Designing a nanobody against ComEA

A lysine on a loop, its long side chain ending in a positive charge, was the most distinctive residue of this site on the competence protein ComEA from Piscirickettsiaceae. Beside it lay a helical surface bearing an aspartate, a tyrosine and several alanines.

The target sequence was: MSLVTLLSLVSFSSFAGSVNVNTASVEDIASSLSGIGPSKAQAIYDYCRANKCKKAEDLLAIKGIGEKTLEKIKGDLIFSAKK

The starting nanobody, a VHH of 126 residues, was: QVQLVESGGGLVQAGDSLRLSCAASGRTENFGIMGWFRQALGKEREFVAVIDWIIDRTYYTDSVKGRFTISRDNAKNTVYLQMNSLKPEDTAVYYCARARFYYADPSDLDKDDYYWGQGTQVTVSS

A model of the two together, with the target as the first chain:
Amino acid sequence: MSLVTLLSLVSFSSFAGSVNVNTASVEDIASSLSGIGPSKAQAIYDYCRANKCKKAEDLLAIKGIGEKTLEKIKGDLIFSAKK
Amino acid sequence: QVQLVESGGGLVQAGDSLRLSCAASGRTENFGIMGWFRQALGKEREFVAVIDWIIDRTYYTDSVKGRFTISRDNAKNTVYLQMNSLKPEDTAVYYCARARFYYADPSDLDKDDYYWGQGTQVTVSS
Repeated sequence: MSLVTLLSLVSFSSFAGSVNVNTASVEDIASSLSGIGPSKAQAIYDYCRANKCKKAEDLLAIKGIGEKTLEKIKGDLIFSAKK
Repeated sequence: QVQLVESGGGLVQAGDSLRLSCAASGRTENFGIMGWFRQALGKEREFVAVIDWIIDRTYYTDSVKGRFTISRDNAKNTVYLQMNSLKPEDTAVYYCARARFYYADPSDLDKDDYYWGQGTQVTVSS
């Protein structure tokens, strides 16, 4: 097993599940989601703590998160364990 | 569709109090930035007070701090503006507003980001 193979697996896993918006900090949300600055990250944090976000489309309630932004970040979102 | 029903405006003397109410109806579940703007004759509509009930935070324009209090009745989806120590400068049409979108700092929401009520006149004579 080469180091390249190991790095590929790690990168793919990190890409597929970067941040749980229901449990992560504001800082982690901002750093994990492309195009999401501190103000939008704070809004995501507050909204999802109160409303328990379940799908990417739930974030459309937040100013500045439209369909294009959602497409960009959708693959990095986890809503996870609160089924 | 959000509907906003305002009440409580009128003509009063300087120093008097008024309480405005705004009941919201329709499907806007899970967030609440709601409050009041006002528009004096010949001026642009200006922010007065809003409440973010997700985080229980209130925001006021400087000229009303200490005199006006915004509050919410969670059970009735209604916000109130208690206006004390009214001044002639408070004379305006007061508009109930409810945000279309959630945001961390409501002062960054544009006028197009709100649903608006019809407005209620408040007139304070000296």

Residues are numbered sequentially along each chain, without an antibody numbering scheme. All structures and effects described here came from computational prediction, and none was measured. Each design was made from, and compared with, the best one so far, called the template.

At the start, the binder's CDR3 made most of the contacts. Its F101 lay against the target's A61, I62 and K63, while Y102 rested on the target's A43, D46 and Y47 and formed backbone-to-backbone hydrogen bonds with A61 and K63. The binder's Y103, D108 and D113 also met K63, and its A104 touched the target's Q42. From CDR2, I54 and I55 reached the target's D46, and from CDR1, F31 covered the target's Y47 and A61.

The first design combined Y102Q and D113K in CDR3, and predicted binding was far weaker. The complex could no longer be modelled reliably. Glutamine removed the ring that had rested on the target's helix, and lysine replaced a salt bridge to the target's K63 with a like charge. Either could have been responsible.

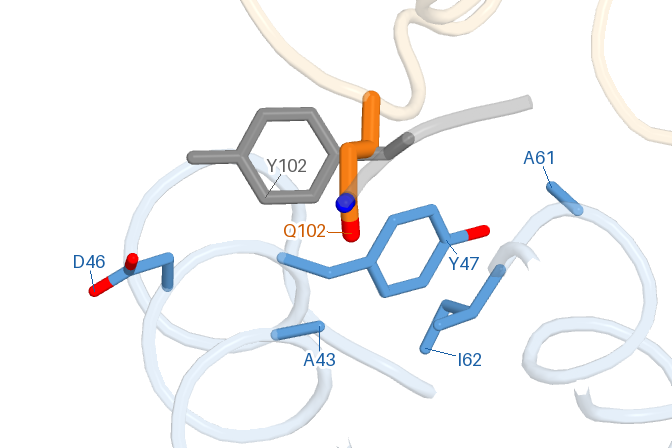
Y102Q is shown near the target's A43, D46, Y47, A61 and I62, with the old side chain gray, the new one orange and target residues blue. Only one of the repeated predictions is pictured each time, with dashes for its possible hydrogen bonds; the text follows the consensus of the predictions, so the two can differ.

With F31P, D52N and R100K, one edit in each CDR, the modelled interface improved. Proline only grazed the target's Y47 and A61, where phenylalanine had packed, and positions 52 and 100 had no consistent target contact before or after. The binder's Y102, however, gained a hydrogen bond to the target's D46. The loops may have settled in a way that favored this bond, though no single edit could be credited. This design became the template.

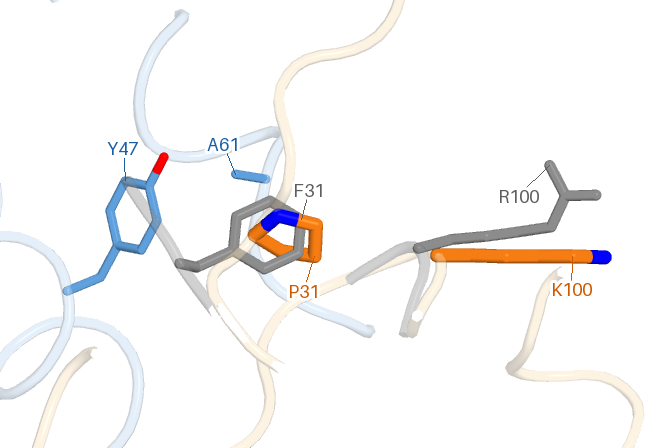
F31P and R100K are shown with the target's Y47 and A61.

The CDR2 edit I55Y was predicted to bind far worse. Isoleucine had lain against the target's D46, and with tyrosine no dependable binding arrangement emerged. A large aromatic ring probably did not fit beside the helix.

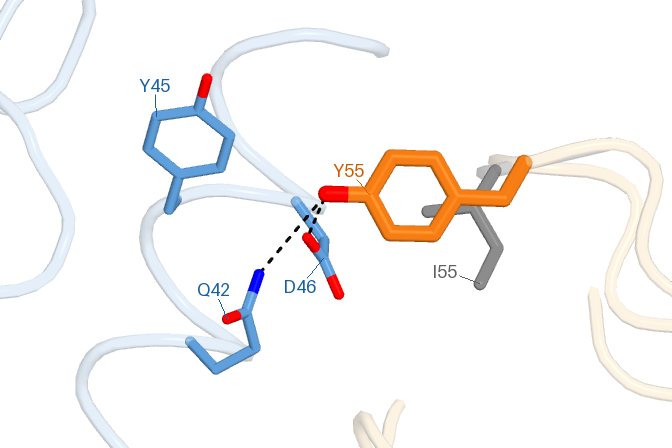
I55Y is shown beside the target's Q42, Y45 and D46.

Next came I55F, Y103N and D113P, and the modelled interface deteriorated sharply, leaving the binder's placement uncertain. The design again put a ring at position 55, and it also removed the tyrosine and the aspartate that had contacted the target's K63. These effects could not be separated.

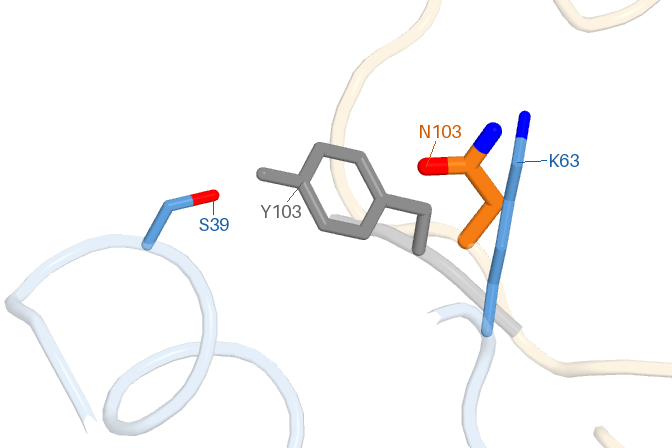
Y103N is shown with the target's S39 and K63.

E29F in CDR1 left predicted binding about the same. Glutamate had made no lasting contact, whereas phenylalanine reached the target's A61. Meanwhile, the backbone hydrogen bond between the binder's D108 and the target's K63 disappeared. Gain and loss may have cancelled, and the edit was not kept.

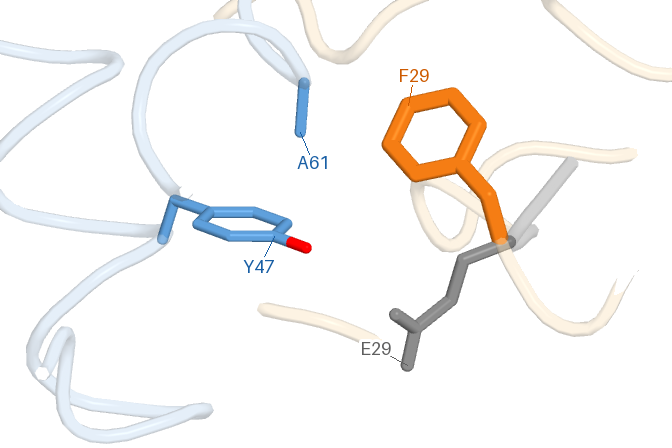
E29F is shown with the target's Y47 and A61.

Y103S in CDR3 was expected to enhance affinity. Tyrosine had packed against the target's K63, which serine hardly reached. The binder's L109 now lay against that lysine, although the D108 hydrogen bond was lost. Removing the ring plausibly let leucine meet the nonpolar stem of the lysine side chain. The edit was carried into the template.

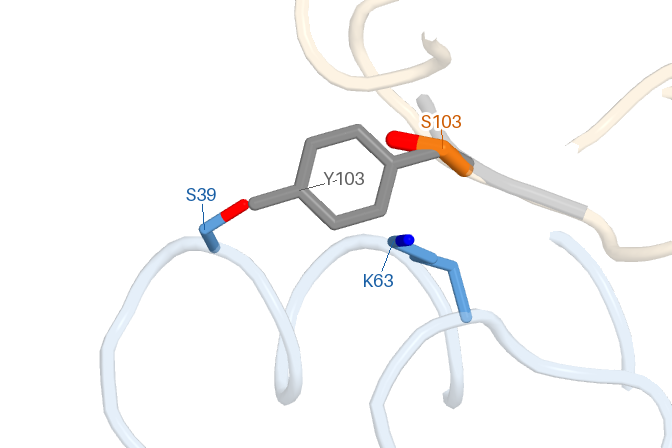
Y103S is shown near the target's S39 and K63.

When I54N was paired with S103L, predicted binding became much weaker, and no trustworthy complex was obtained. The binder's I54 had covered the target's D46 and A50, and polar asparagine would be a poor partner for alanine's methyl group. Leucine also restored bulk at position 103, perhaps crowding the space around the target's K63.

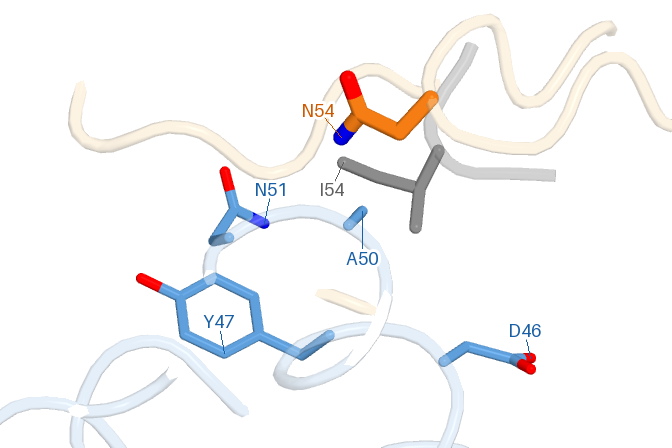
I54N is shown with the target's D46, Y47, A50 and N51.

A design carrying I54V, S103D and A104M was predicted to bind far worse. It had no well-defined position on the target, so new contacts could not be read. Valine shortened the side chain facing the target's A50, aspartate added a charge to CDR3, and methionine needed more room than alanine beside the target's Q42. The cause remained unresolved.

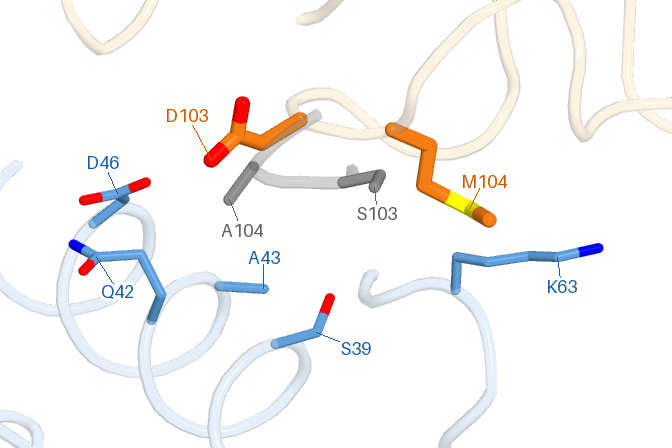
A104M and S103D are laid onto the template's pose, with the target's S39, Q42, A43, D46 and K63.

The CDR3 edits A104L, D108E and L109E were expected to reduce affinity greatly. Leucine at 104 spread from the target's Q42 onto S39 and A43, E109 formed a salt bridge with the target's K63, and S103 drew closer to that lysine. However, position 108 lost its faint contacts, D113 stopped packing on K63, and the nonpolar contact from L109 was gone. The new contacts apparently did not repay this rearrangement. An exposed salt bridge often adds little, since both charges must give up water to form it.

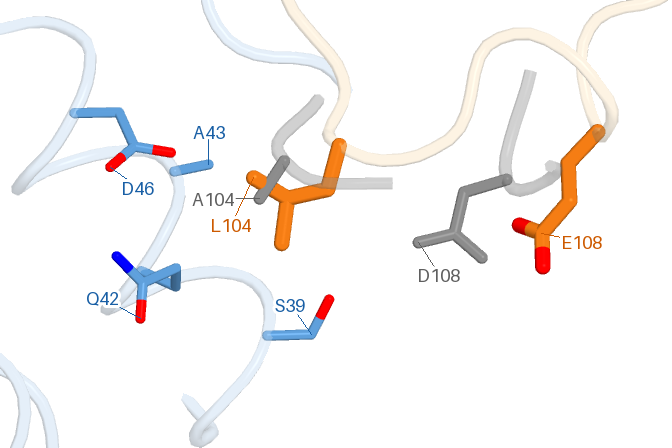
A104L and D108E are shown with the target's S39, Q42, A43 and D46.

Under F101M and D113T, the modelled interface deteriorated greatly. Methionine kept the phenylalanine's contacts with the target's A61, I62 and K63, but threonine merely brushed K63 and could not form a salt bridge. The lost charge pair was the visible change, although a flexible methionine may also have fitted less snugly than a flat ring.

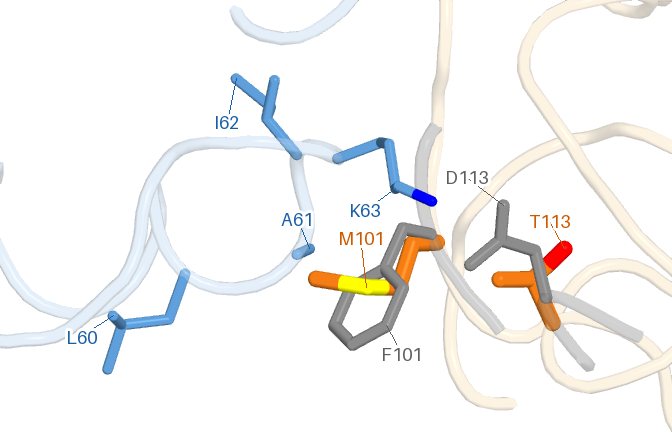
F101M and D113T are shown with the target's L60, A61, I62 and K63.

I55G alone made predicted binding much weaker. Glycine lost contact with the target's D46, and the neighboring binder residue I54 came away from D46 and A50. Other contacts appeared: the binder's P31 met the target's N51, W53 met A50, and R57 formed a salt bridge with D46. This shift suggested that a side chain at 55 helped to hold CDR2 in place, and that the substitute contacts were worth less.

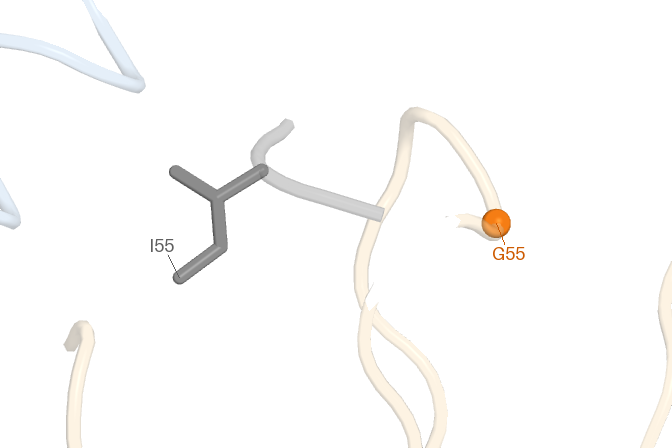
I55G is shown with the old binder laid onto the new pose, with no target residue near enough to be drawn.

The single edit Y102R was predicted to bind far worse, with no reliable docking. Arginine might in principle pair with the target's D46, but tyrosine had already hydrogen-bonded to it while packing on A43 and Y47. A flexible, charged chain probably could not replace that ring or keep the backbone aligned with the target's A61 and K63.

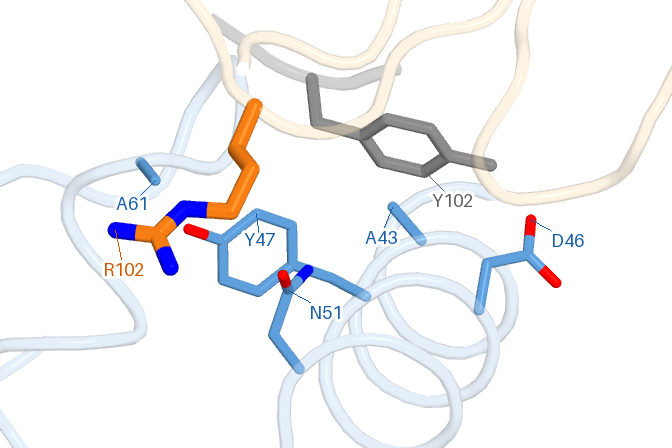
Y102R is laid onto the template's pose, with the target's A43, D46, Y47, N51 and A61.

For F101E, predicted binding was far weaker, and the model found no convincing complex. Phenylalanine had covered the target's A61, I62 and K63. Despite the nearby positive charge, this patch seemed to call for a nonpolar partner, against which a carboxylate would be costly to bury.

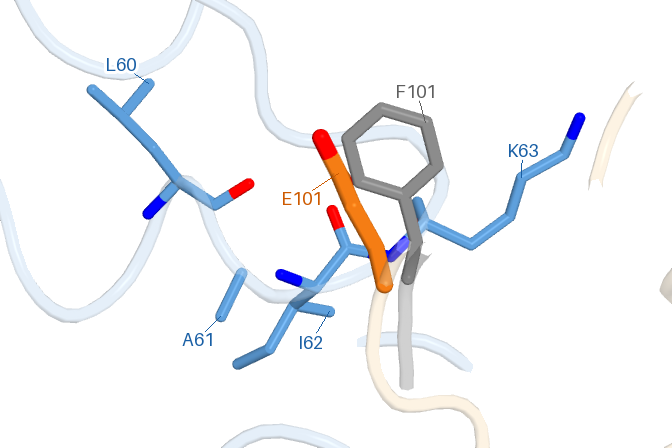
F101E is laid onto the template's pose, with the target's L60, A61, I62 and K63.

Y102W together with A104N was expected to reduce affinity severely, and the binding geometry became uncertain. Tryptophan was aromatic but larger than tyrosine, and lacked the hydroxyl suited to the target's D46. Asparagine added polar bulk beside the target's Q42. Either could have disturbed CDR3.

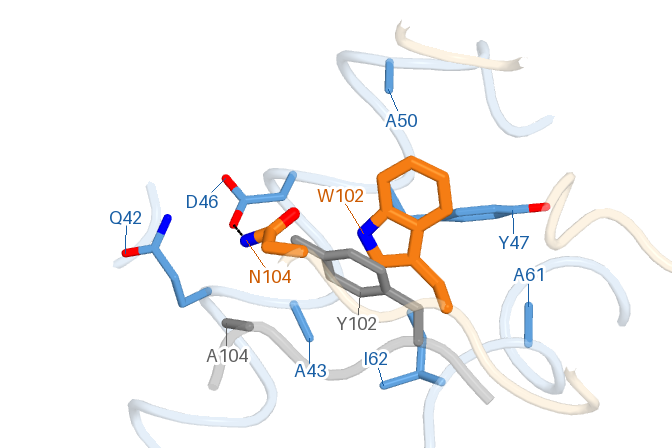
Y102W and A104N are shown with target residues including Q42, A43, D46 and Y47.

With A104P, the modelled interface deteriorated. The contact at this binder position moved from the target's Q42 to A43. Proline restricts the backbone and has no amide hydrogen, so it may have bent CDR3 away from its preferred shape.

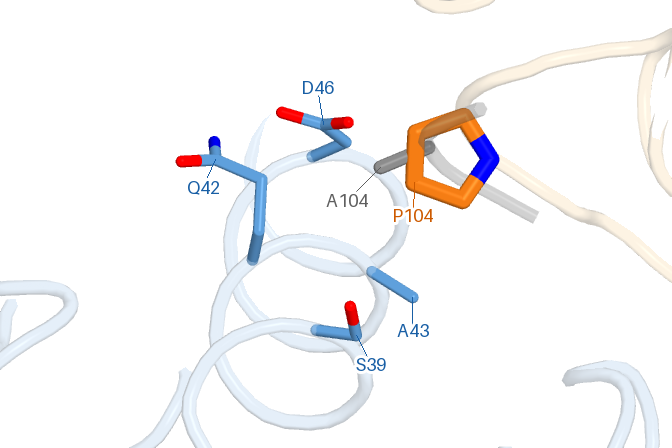
A104P is shown with the target's S39, Q42, A43 and D46.

The CDR2 pair W53E and I55T was predicted to bind better. Position 53 stayed clear of the target, and threonine touched the target's D46 more lightly than isoleucine had. The binder's I54 gained a contact with the target's Y47. Threonine, branched like isoleucine but smaller, may have supported the loop while letting I54 settle closer, though W53E could also have contributed. Both edits entered the template.

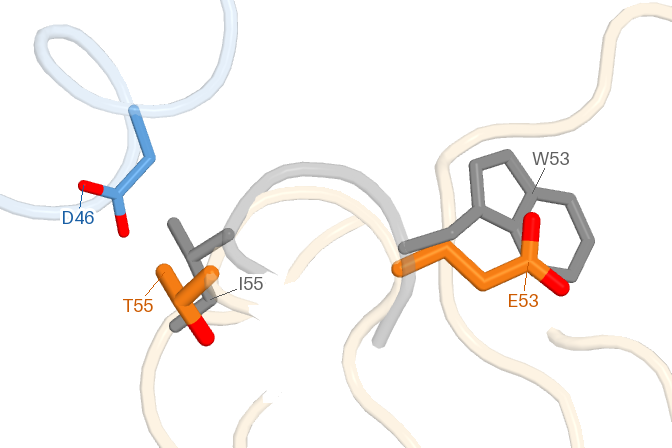
I55T and W53E are shown with the target's D46.

On this template, Y102R with A104N gave far weaker predicted binding and no credible complex. Arginine again displaced the ring from the target's A43, D46 and Y47, while asparagine enlarged the residue facing Q42. Since Y102R had been damaging alone, the result said little about A104N.

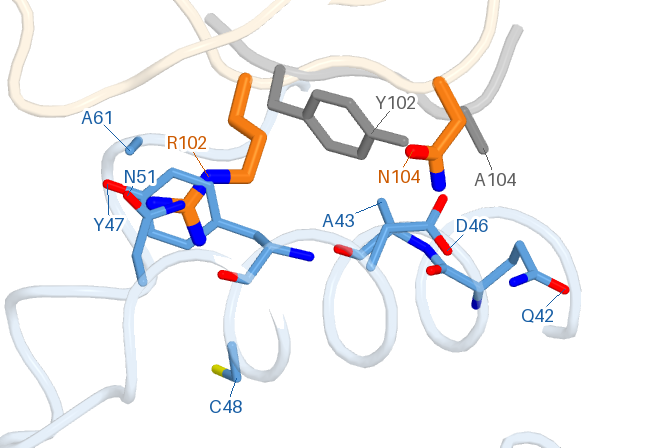
Y102R and A104N are laid onto the template's pose, with target residues including Q42, A43, D46 and Y47.

I54W, T55K and Y102F together were predicted to bind much worse, with the binder's position unresolved. Phenylalanine kept the ring at 102 but lacked the hydroxyl for the target's D46. Both CDR2 edits added bulk close to the target's helix, so the loss could not be assigned to the hydroxyl alone.

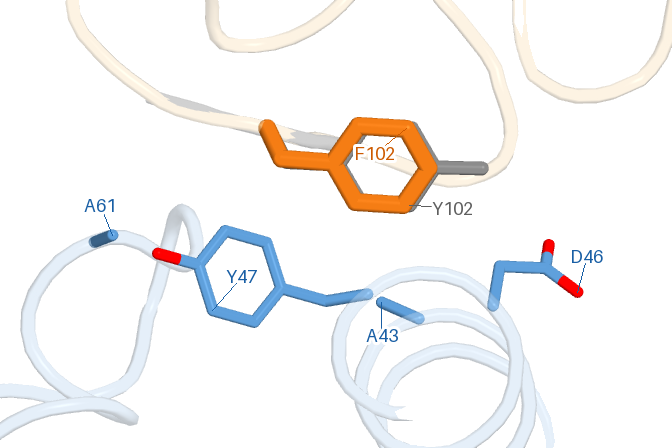
Y102F is shown with the target's A43, D46, Y47 and A61.

The best design overall therefore carried F31P, D52N, W53E, I55T, R100K and Y103S. Its interface was modelled with confidence, and its predicted binding was far stronger than that of the starting nanobody.

Its sequence was: QVQLVESGGGLVQAGDSLRLSCAASGRTENPGIMGWFRQALGKEREFVAVINEITDRTYYTDSVKGRFTISRDNAKNTVYLQMNSLKPEDTAVYYCARAKFYSADPSDLDKDDYYWGQGTQVTVSS

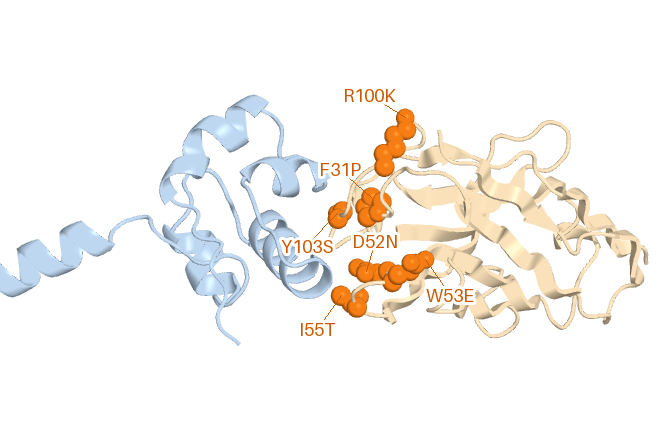
The whole final complex is shown with the target pale blue, the binder pale orange and the side chains that differ from the start as orange spheres.

For this target, the predictions favored an interface built on the binder's F101 and Y102. Position 101 called for a nonpolar side chain, with phenylalanine the best seen, over the target's A61, I62 and K63. Position 102 called for tyrosine, which packed on the target's A43, D46 and Y47, hydrogen-bonded to D46 and paired its backbone with the target's loop. The target's K63 was best served by the binder's nonpolar L109 and acidic D113, and the helix face at D46, Y47 and A50 by the binder's I54. The preferences at 54, 109 and 113 were less certain, because those residues were only edited in combination.

Around these anchors, the predictions favored modest side chains in the binder: serine at 103, alanine at 104, and threonine at 55 in company with E53. They disfavored a charge at 101 or 102, a ring or glycine at 55, proline or added bulk at 104, and loss of the acid at 113, although bulk at 104 was likewise tested only alongside other edits. Extra contacts were no gain in the models when they came at the expense of the anchors.